The target is a cold-shock protein from Streptomycetaceae, a member of a family known for binding single-stranded nucleic acids.

Target sequence: MSYDNKAEGQVKWFNSEKGFGFIAQDSEPDKPLPDVFVHYSAIIVEPGKYRELVDGQRVRFLITRGQKGLQAEEVEPLSKPVQGAHHRH

The binder is a nanobody, numbered sequentially along its chain rather than by an antibody scheme.

Starting sequence: QVKLQESGGGLVQPGGSLRLSCASSVPLSNLISVGWYRQAPGKQRELVAGIVNDVYILYADSVKGRFTISRDDAKNTVFLQMNSLTTEDTAVYYCNAVFVDRFPSYDYWGQGTQVTVSS

Structure prediction before any mutation:
């Protein structure tokens, strides 16, 4: 089963200490899209893994309207080649 | 621009209480994150407590059960109620906020208020 409203993007930044960040949506150059808030509780992880993201990470997600704008749900990190080193912000 | 002004710091004996306030120049509803950090001499600044997206509340392990963060939206003010203070709570306490309508998002900091716990 596929989702018609799934979006893809790249984590703009994620603050692991506070447990939230923003995703920059993939968009056409002439049609910019707003950044999307993500809370760690929306991140899909394997059991036993931390619910966190790293800057630049590719993700697929559902968009809903939260209290202050767009909010991501069911955030799925995409399978990609090995990432670089993690850095704290 | 967001301006943050802390108040309520001071000298208190161990076991005592203080309530810190942080007045915001903008409605708290315009901020995605508000909270408190502290920095003791010779230590790195650390998160104490925060409210994210109005509904997610977090505390450092060292203050859980002793400190309570709250807010008064009508006064654009965030509070930190600090109970059962020990000398290890001595620090400058900073209000911090993140504003959502500009990218990249901006952290805003107050000038800090000193809390000293001493017998």
């Amino acid at each position: 089963m596929s989702y018609d409203n799934k979006a893809e993007g790249q984590v703009k930044w994620f603050n692991s200490e506070k447990g939230f960040g923003f995703i920059a949506q993939d968009s056409e150059p002439d049609k910019p899209l707003p950044d999307v808030f993500v809370h760690y509780s929306a991140i899909i992880v394997e059991p036993g893994k931390y619910r966190e993201l790293v800057d630049g990470q590719r993700v697929r997600f559902l968009i809903t309207r939260g209290q202050k704008g767009l909010q991501a749900e069911e955030v799925e990190p995409l399978s990609k080649p090995v990432q670089g080193a993690h850095h704290r912000h | 621009q967001v301006k943050l002004q802390e108040s309520g710091g001071g000298l208190v004996q161990p076991g005592g209480s203080l309530r810190l306030s942080c007045a915001s120049s903008v409605p708290l509803s315009n901020l995605i994150s508000v909270g408190w950090y502290r920095q003791a001499p010779g230590k790195q600044r650390e998160l104490v407590a925060g409210i994210v997206n109005d509904v997610y509340i977090l505390y450092a392990d060292s203050v859980k059960g002793r400190f309570t963060i709250s807010r008064d939206d009508a006064k654009n003010t965030v509070f930190l109620q600090m109970n059962s203070l020990t000398t290890e709570d001595t620090a400058v306490y900073y209000c911090n906020a993140v504003f959502v309508d500009r990218f990249p998002s901006y952290d805003y900091w107050g000038q800090g208020t000193q809390v000293t716990v001493s017998s």

The site is built around the target's strands, which display Trp13, Phe20, Phe22, Phe37 and His39, along with Lys12 and Gln71. Flanking loops supply Glu17 and Lys18, and Gln67 and Lys68. Every structure and binding outcome here is computed, not measured.

We make one replacement at a time and compare each mutant with the parent, the best design so far.

## Mutant 1: V55Y

We begin in CDR2, where the binder's Val55 only grazes the target's Gln67. V55Y is predicted to weaken binding greatly. The mutant has no reliably placed complex, so we can only guess that the ring is too bulky here.

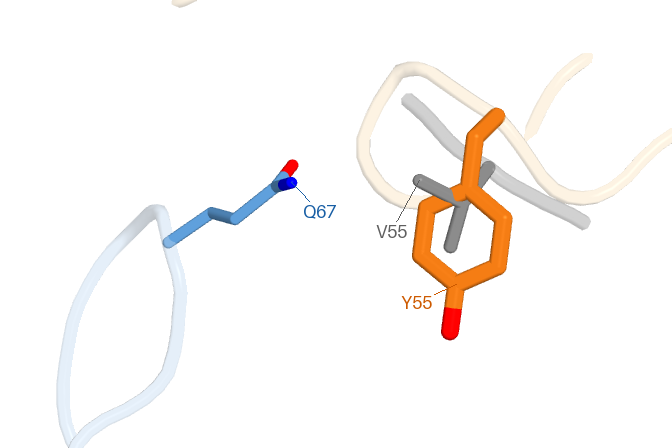
V55Y is overlaid on the parent's pose near Gln67, with the old side chain gray, the new one orange and target residues blue. Here and below, any dashes link polar atoms that lie close in one sampled model; the text goes by what most predictions agree on, which may be fewer bonds.

## Mutant 2: N53T

Nearby, N53T replaces an asparagine that rests against the target's Phe37 and hydrogen-bonds to its Gln71. This mutant is predicted to bind worse. Its pose is uncertain, but the shorter, branched threonine may be unable to reproduce the amide's bond.

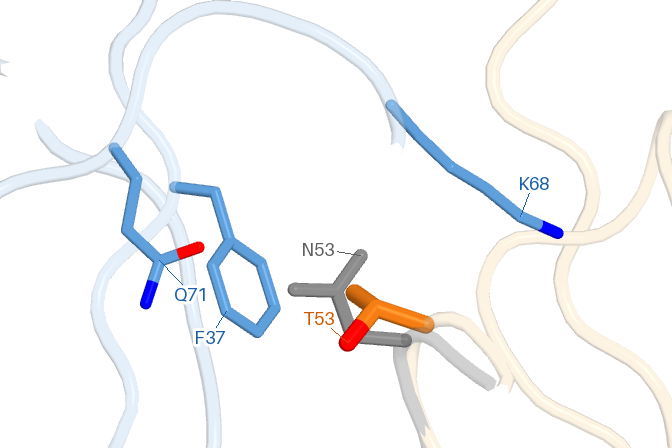
N53T is shown with the target's Phe37, Lys68 and Gln71.

## Mutant 3: F103Y

Over in CDR3, the binder's Phe103 lies against the target's Lys12, and F103Y gives it a hydroxyl. The replacement is predicted to be beneficial, and this mutant becomes the parent. Tyrosine only brushes the target's Lys12 and Trp13, so the contacts don't explain the gain. A more polar ring may suit this edge of the interface.

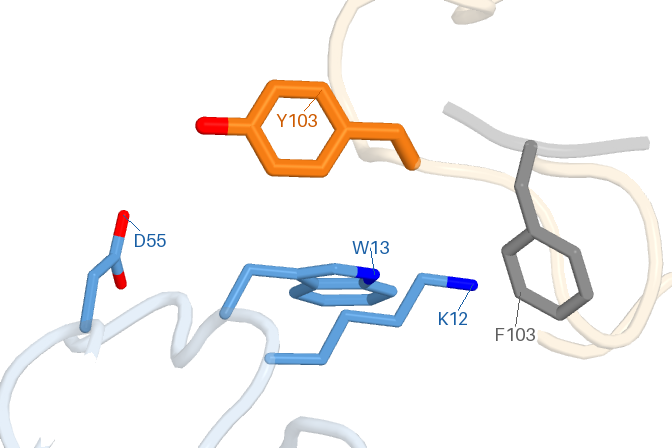
F103Y is shown near the target's Lys12, Trp13 and Asp55, with the old binder overlaid on the new pose.

## Mutant 4: I32Y

In CDR1, Ile32 sits on the target's aromatic cluster of Phe20, Phe22 and Phe37. I32Y is predicted to weaken binding, so isoleucine stays. Yet tyrosine keeps those partners and reaches the target's Lys68, while the binder's Val98 meets Phe20. These added contacts leave the loss unexplained.

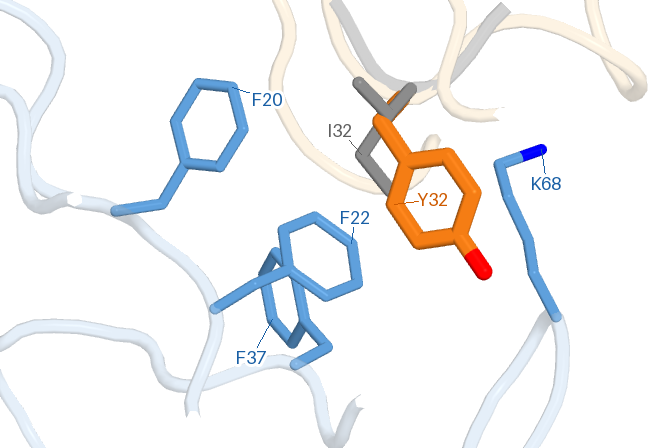
I32Y is shown with the target's Phe20, Phe22, Phe37 and Lys68.

## Mutant 5: S33N

Next door, the binder's Ser33 hydrogen-bonds to the target's Lys18 and touches its Phe20. S33N is predicted to be deleterious. Asparagine retains Phe20 but loses Lys18, which probably costs more than the small contact gains elsewhere repay.

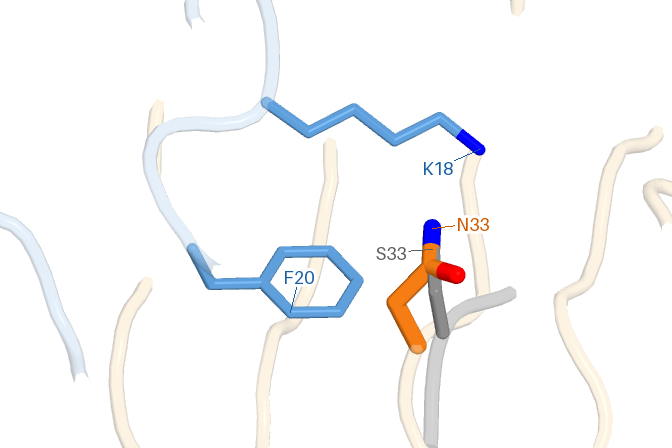
S33N is shown with the target's Lys18 and Phe20.

## Mutant 6: P104V

Back in CDR3, P104V replaces a proline that leans on the target's Trp13. The mutant is predicted to bind much worse. Valine makes no lasting contact with the target. Proline also restricts the backbone, so the loop may have lost a useful shape along with the contact.

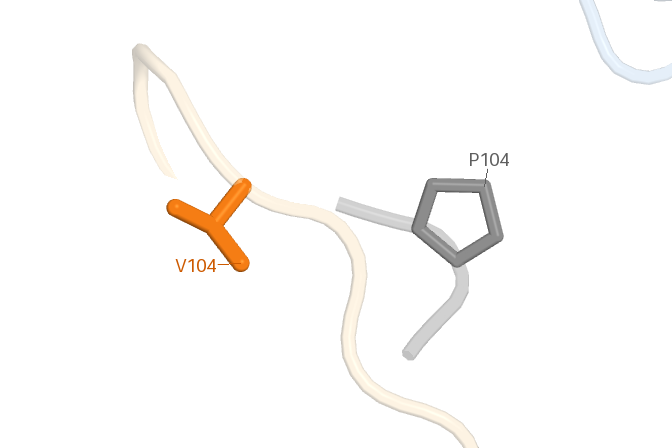
P104V is shown with the old binder overlaid on the new pose and no target residue close enough to draw.

## Mutant 7: Y56H

Tyr56 in CDR2 lies against the target's Phe37 and His39 and hydrogen-bonds to its Gln71. Here Y56H is predicted to weaken binding. Histidine holds on to His39 alone, and the binder's Ile32 also slips off the target's Phe22. New backbone hydrogen bonds appear elsewhere, but they apparently cannot make up for tyrosine's reach.

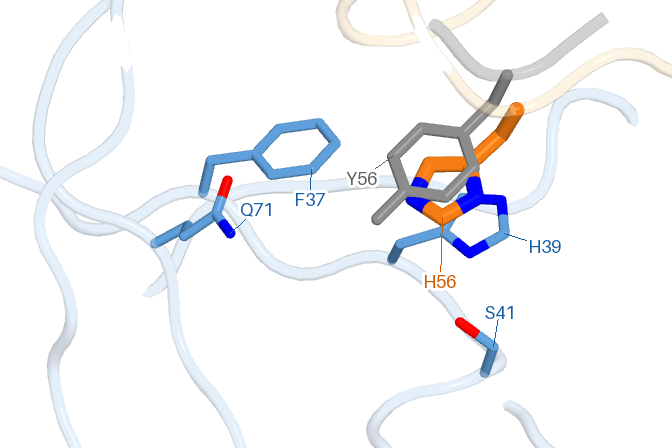
Y56H is shown with the target's Phe37, His39, Ser41 and Gln71.

## Mutant 8: L31E

The binder's Leu31, in CDR1, makes only glancing contact with the target's Lys68. L31E puts a negative charge there and is predicted to be strongly deleterious. No dependable pose emerges, so we have no evidence of a salt bridge. Leucine's real job may be to support its own loop.

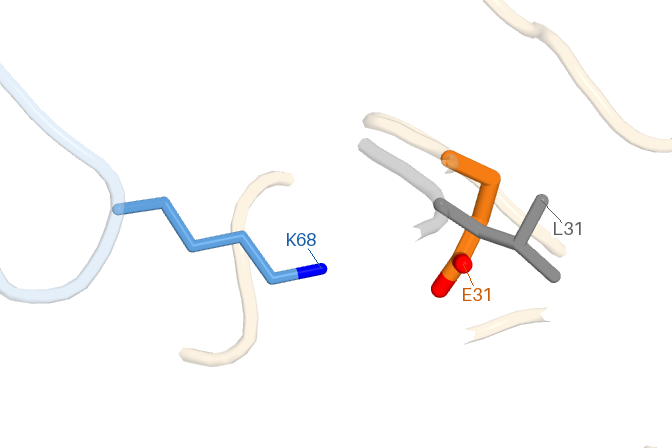
L31E is shown with the target's Lys68.

## Mutant 9: Y56N

Y56N swaps the CDR2 tyrosine that meets the target's Phe37, His39 and Gln71 for a small amide. Binding is predicted to weaken sharply. The complex cannot be modelled with confidence, but taken with histidine, this suggests that the position needs a long aromatic side chain, and that polarity alone is insufficient.

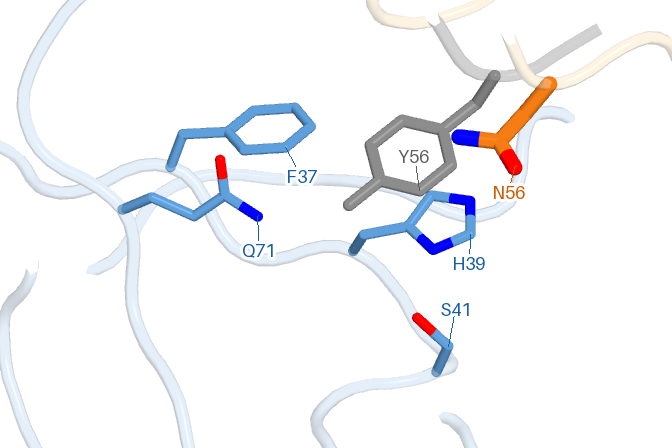
Y56N is shown with the target's Phe37, His39, Ser41 and Gln71.

## Mutant 10: S33F

Now S33F puts a large ring in place of the CDR1 serine that bonds to the target's Lys18 and touches its Phe20. This mutant is predicted to bind better and takes over as parent, still carrying F103Y. Phenylalanine nestles against both residues, while the binder's framework Tyr37 gains a hydrogen bond to Lys18 and contact with the target's Glu17. Lysine has a long hydrocarbon stem, so the ring can plausibly cover it while Tyr37 satisfies the charged tip.

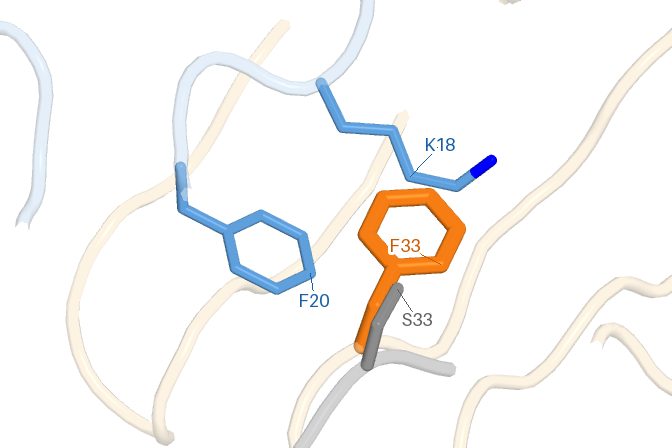
S33F is shown with the target's Lys18 and Phe20.

## Mutant 11: L31E

With the new parent we revisit L31E, the binder's Leu31 still just skimming the target's Lys68. Once again it is predicted to weaken binding severely. The pose remains unresolved, which suggests that a nearby lysine is not enough to make glutamate welcome.

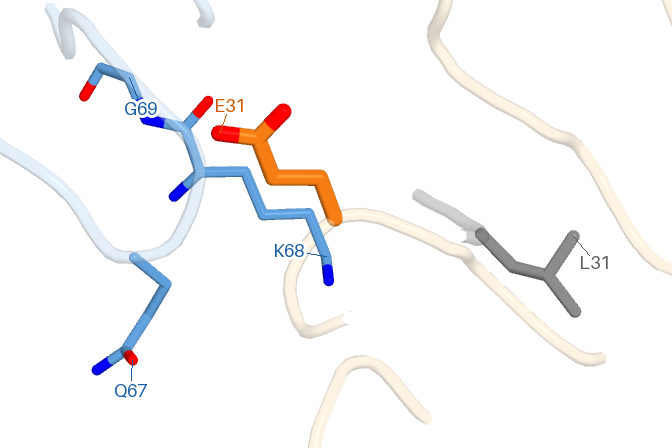
L31E is overlaid on the parent's pose near the target's Gln67, Lys68 and Gly69.

## Mutant 12: N96L

At the base of CDR3, Asn96 hydrogen-bonds to the target's Lys18. N96L is predicted to be highly deleterious. Leucine scarcely reaches the lysine, and the binder's Val55 loses the target's Gln67. Although similar in size to asparagine, leucine cannot accept a hydrogen bond, which probably leaves the lysine's charge poorly satisfied.

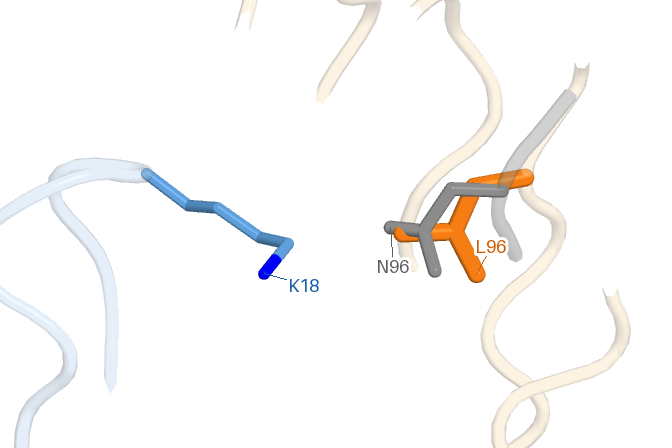
N96L is shown with the target's Lys18.

## Mutant 13: D54V

Asp54 in CDR2 forms a salt bridge with the target's Lys68. With D54V, the nanobody is predicted to bind worse. Valine settles against the target's Gln67 and Lys68, and the binder's Tyr103 presses closer to Trp13 on the target. That packing seems a poor exchange for the charge pair.

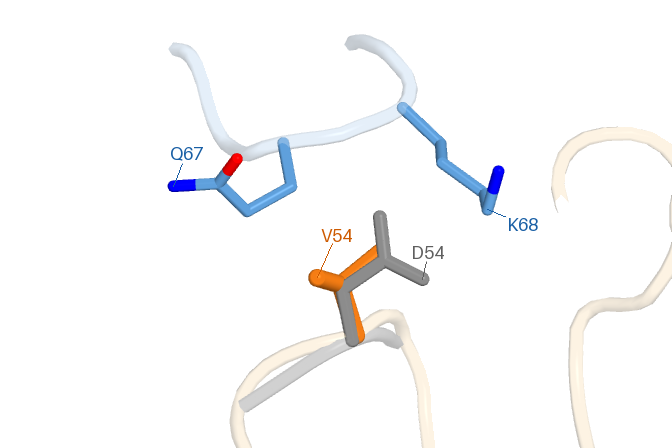
D54V is shown with the target's Gln67 and Lys68.

## Mutant 14: F33A

F33A trims the CDR1 ring covering the target's Lys18 and Phe20 down to a methyl group. The replacement is predicted to weaken binding substantially. Alanine touches only Phe20. Like asparagine, it fails to engage Lys18, which serine and phenylalanine each do in their own way, so that contact likely matters.

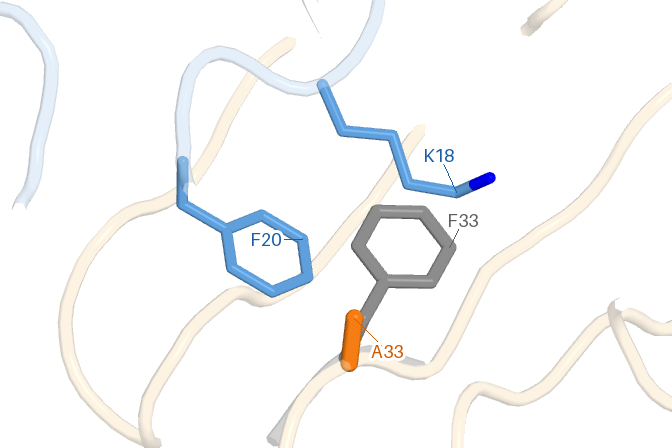
F33A is shown with the target's Lys18 and Phe20.

## Mutant 15: S105G

In CDR3, Ser105 rests against the target's Trp13, and S105G removes its side chain. This is predicted to be essentially neutral, and the parent keeps serine. Glycine has no persistent target contact, so serine's probably contributes little.

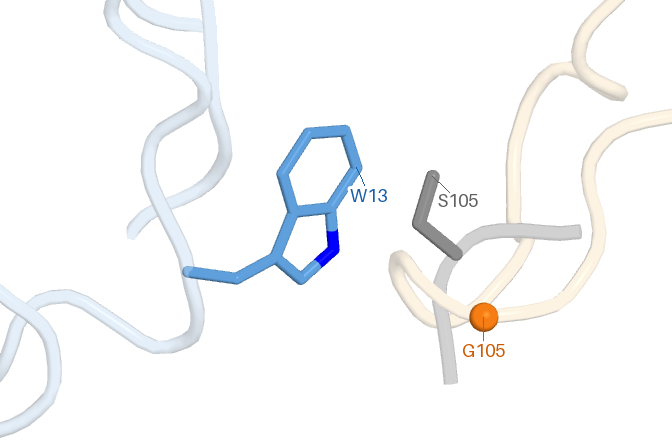
S105G is shown with the target's Trp13.

## Mutant 16: I32T

I32T places a smaller, polar residue where the binder's isoleucine meets the target's Phe20, Phe22 and Phe37. The mutant is predicted to bind worse. Threonine still touches these rings, but the binder's Asn53 loses its hydrogen bond to the target's Gln71. That loss and a smaller nonpolar surface may outweigh the contacts gained elsewhere.

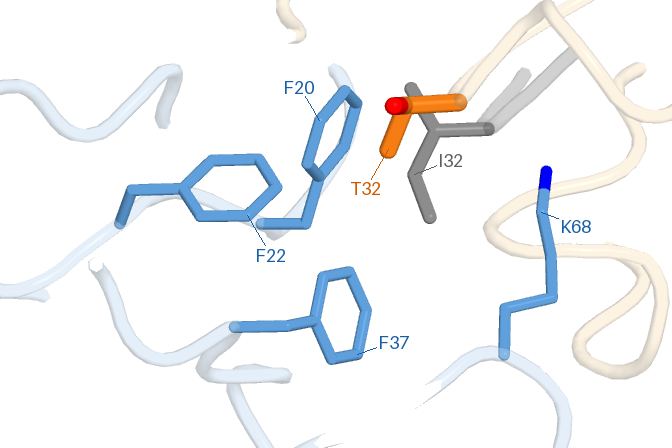
I32T is shown with the target's Phe20, Phe22, Phe37 and Lys68.

## Mutant 17: I32Y

We return to I32Y, replacing the isoleucine on the target's Phe20, Phe22 and Phe37, now with the binder's Phe33 alongside. This time it is predicted to strengthen binding, and we keep it. As before, tyrosine adds the target's Lys68 and the binder's Val98 reaches Phe20, so the contacts don't explain the reversal. The only sequence difference from the earlier attempt is Phe33, which may steady the loop so that tyrosine fits well.

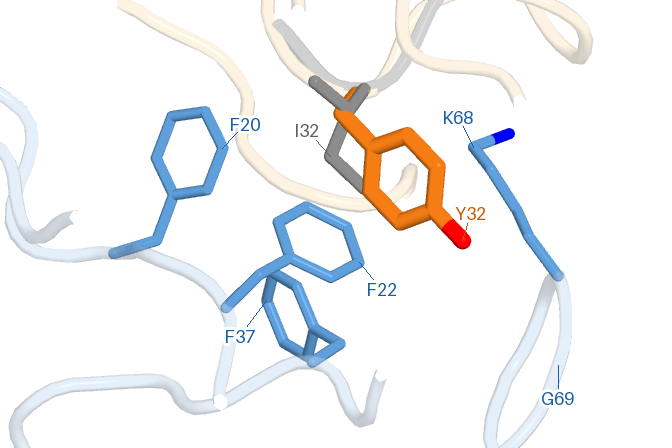
I32Y is shown with the target's Phe20, Phe22, Phe37, Lys68 and Gly69.

## What this target wants

The best design overall combines F103Y, S33F and I32Y. It is predicted to bind far better than the starting nanobody, with a confidently modelled interface.

Final sequence: QVKLQESGGGLVQPGGSLRLSCASSVPLSNLYFVGWYRQAPGKQRELVAGIVNDVYILYADSVKGRFTISRDDAKNTVFLQMNSLTTEDTAVYYCNAVFVDRYPSYDYWGQGTQVTVSS

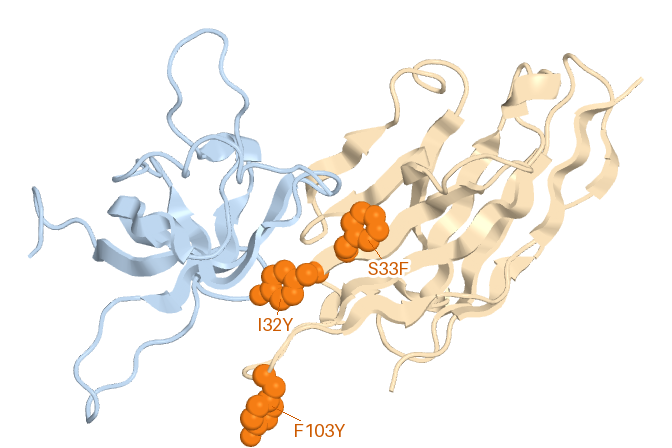
The final complex has the target in pale blue, the binder in pale orange and the side chains changed from the start as orange spheres.

The predictions favor covering the target's exposed phenylalanines with rings: the binder's Phe33, Tyr56 and Tyr32, the last preferred only once Phe33 is present. The binder's Val52, Val98 and Val100 fill in around them.

At the rim, they favor polar partners. The target's Lys18 takes hydrogen bonds from the binder's Tyr37 and Asn96 and a salt bridge from its Asp107. The target's Lys68 pairs with the binder's Asp54, and its Gln71 with the binder's Asn53 and Tyr56. Elsewhere on the binder, the predictions prefer Tyr103 and retain Leu31, Val55 and Pro104, while position 105 tolerates glycine.

They argue against shrinking the binder's side chains at 32, 33 or 56, and against making 54 or 96 hydrophobic. They also disfavor glutamate at 31 and tyrosine at 55, even though both positions have little contact with the target.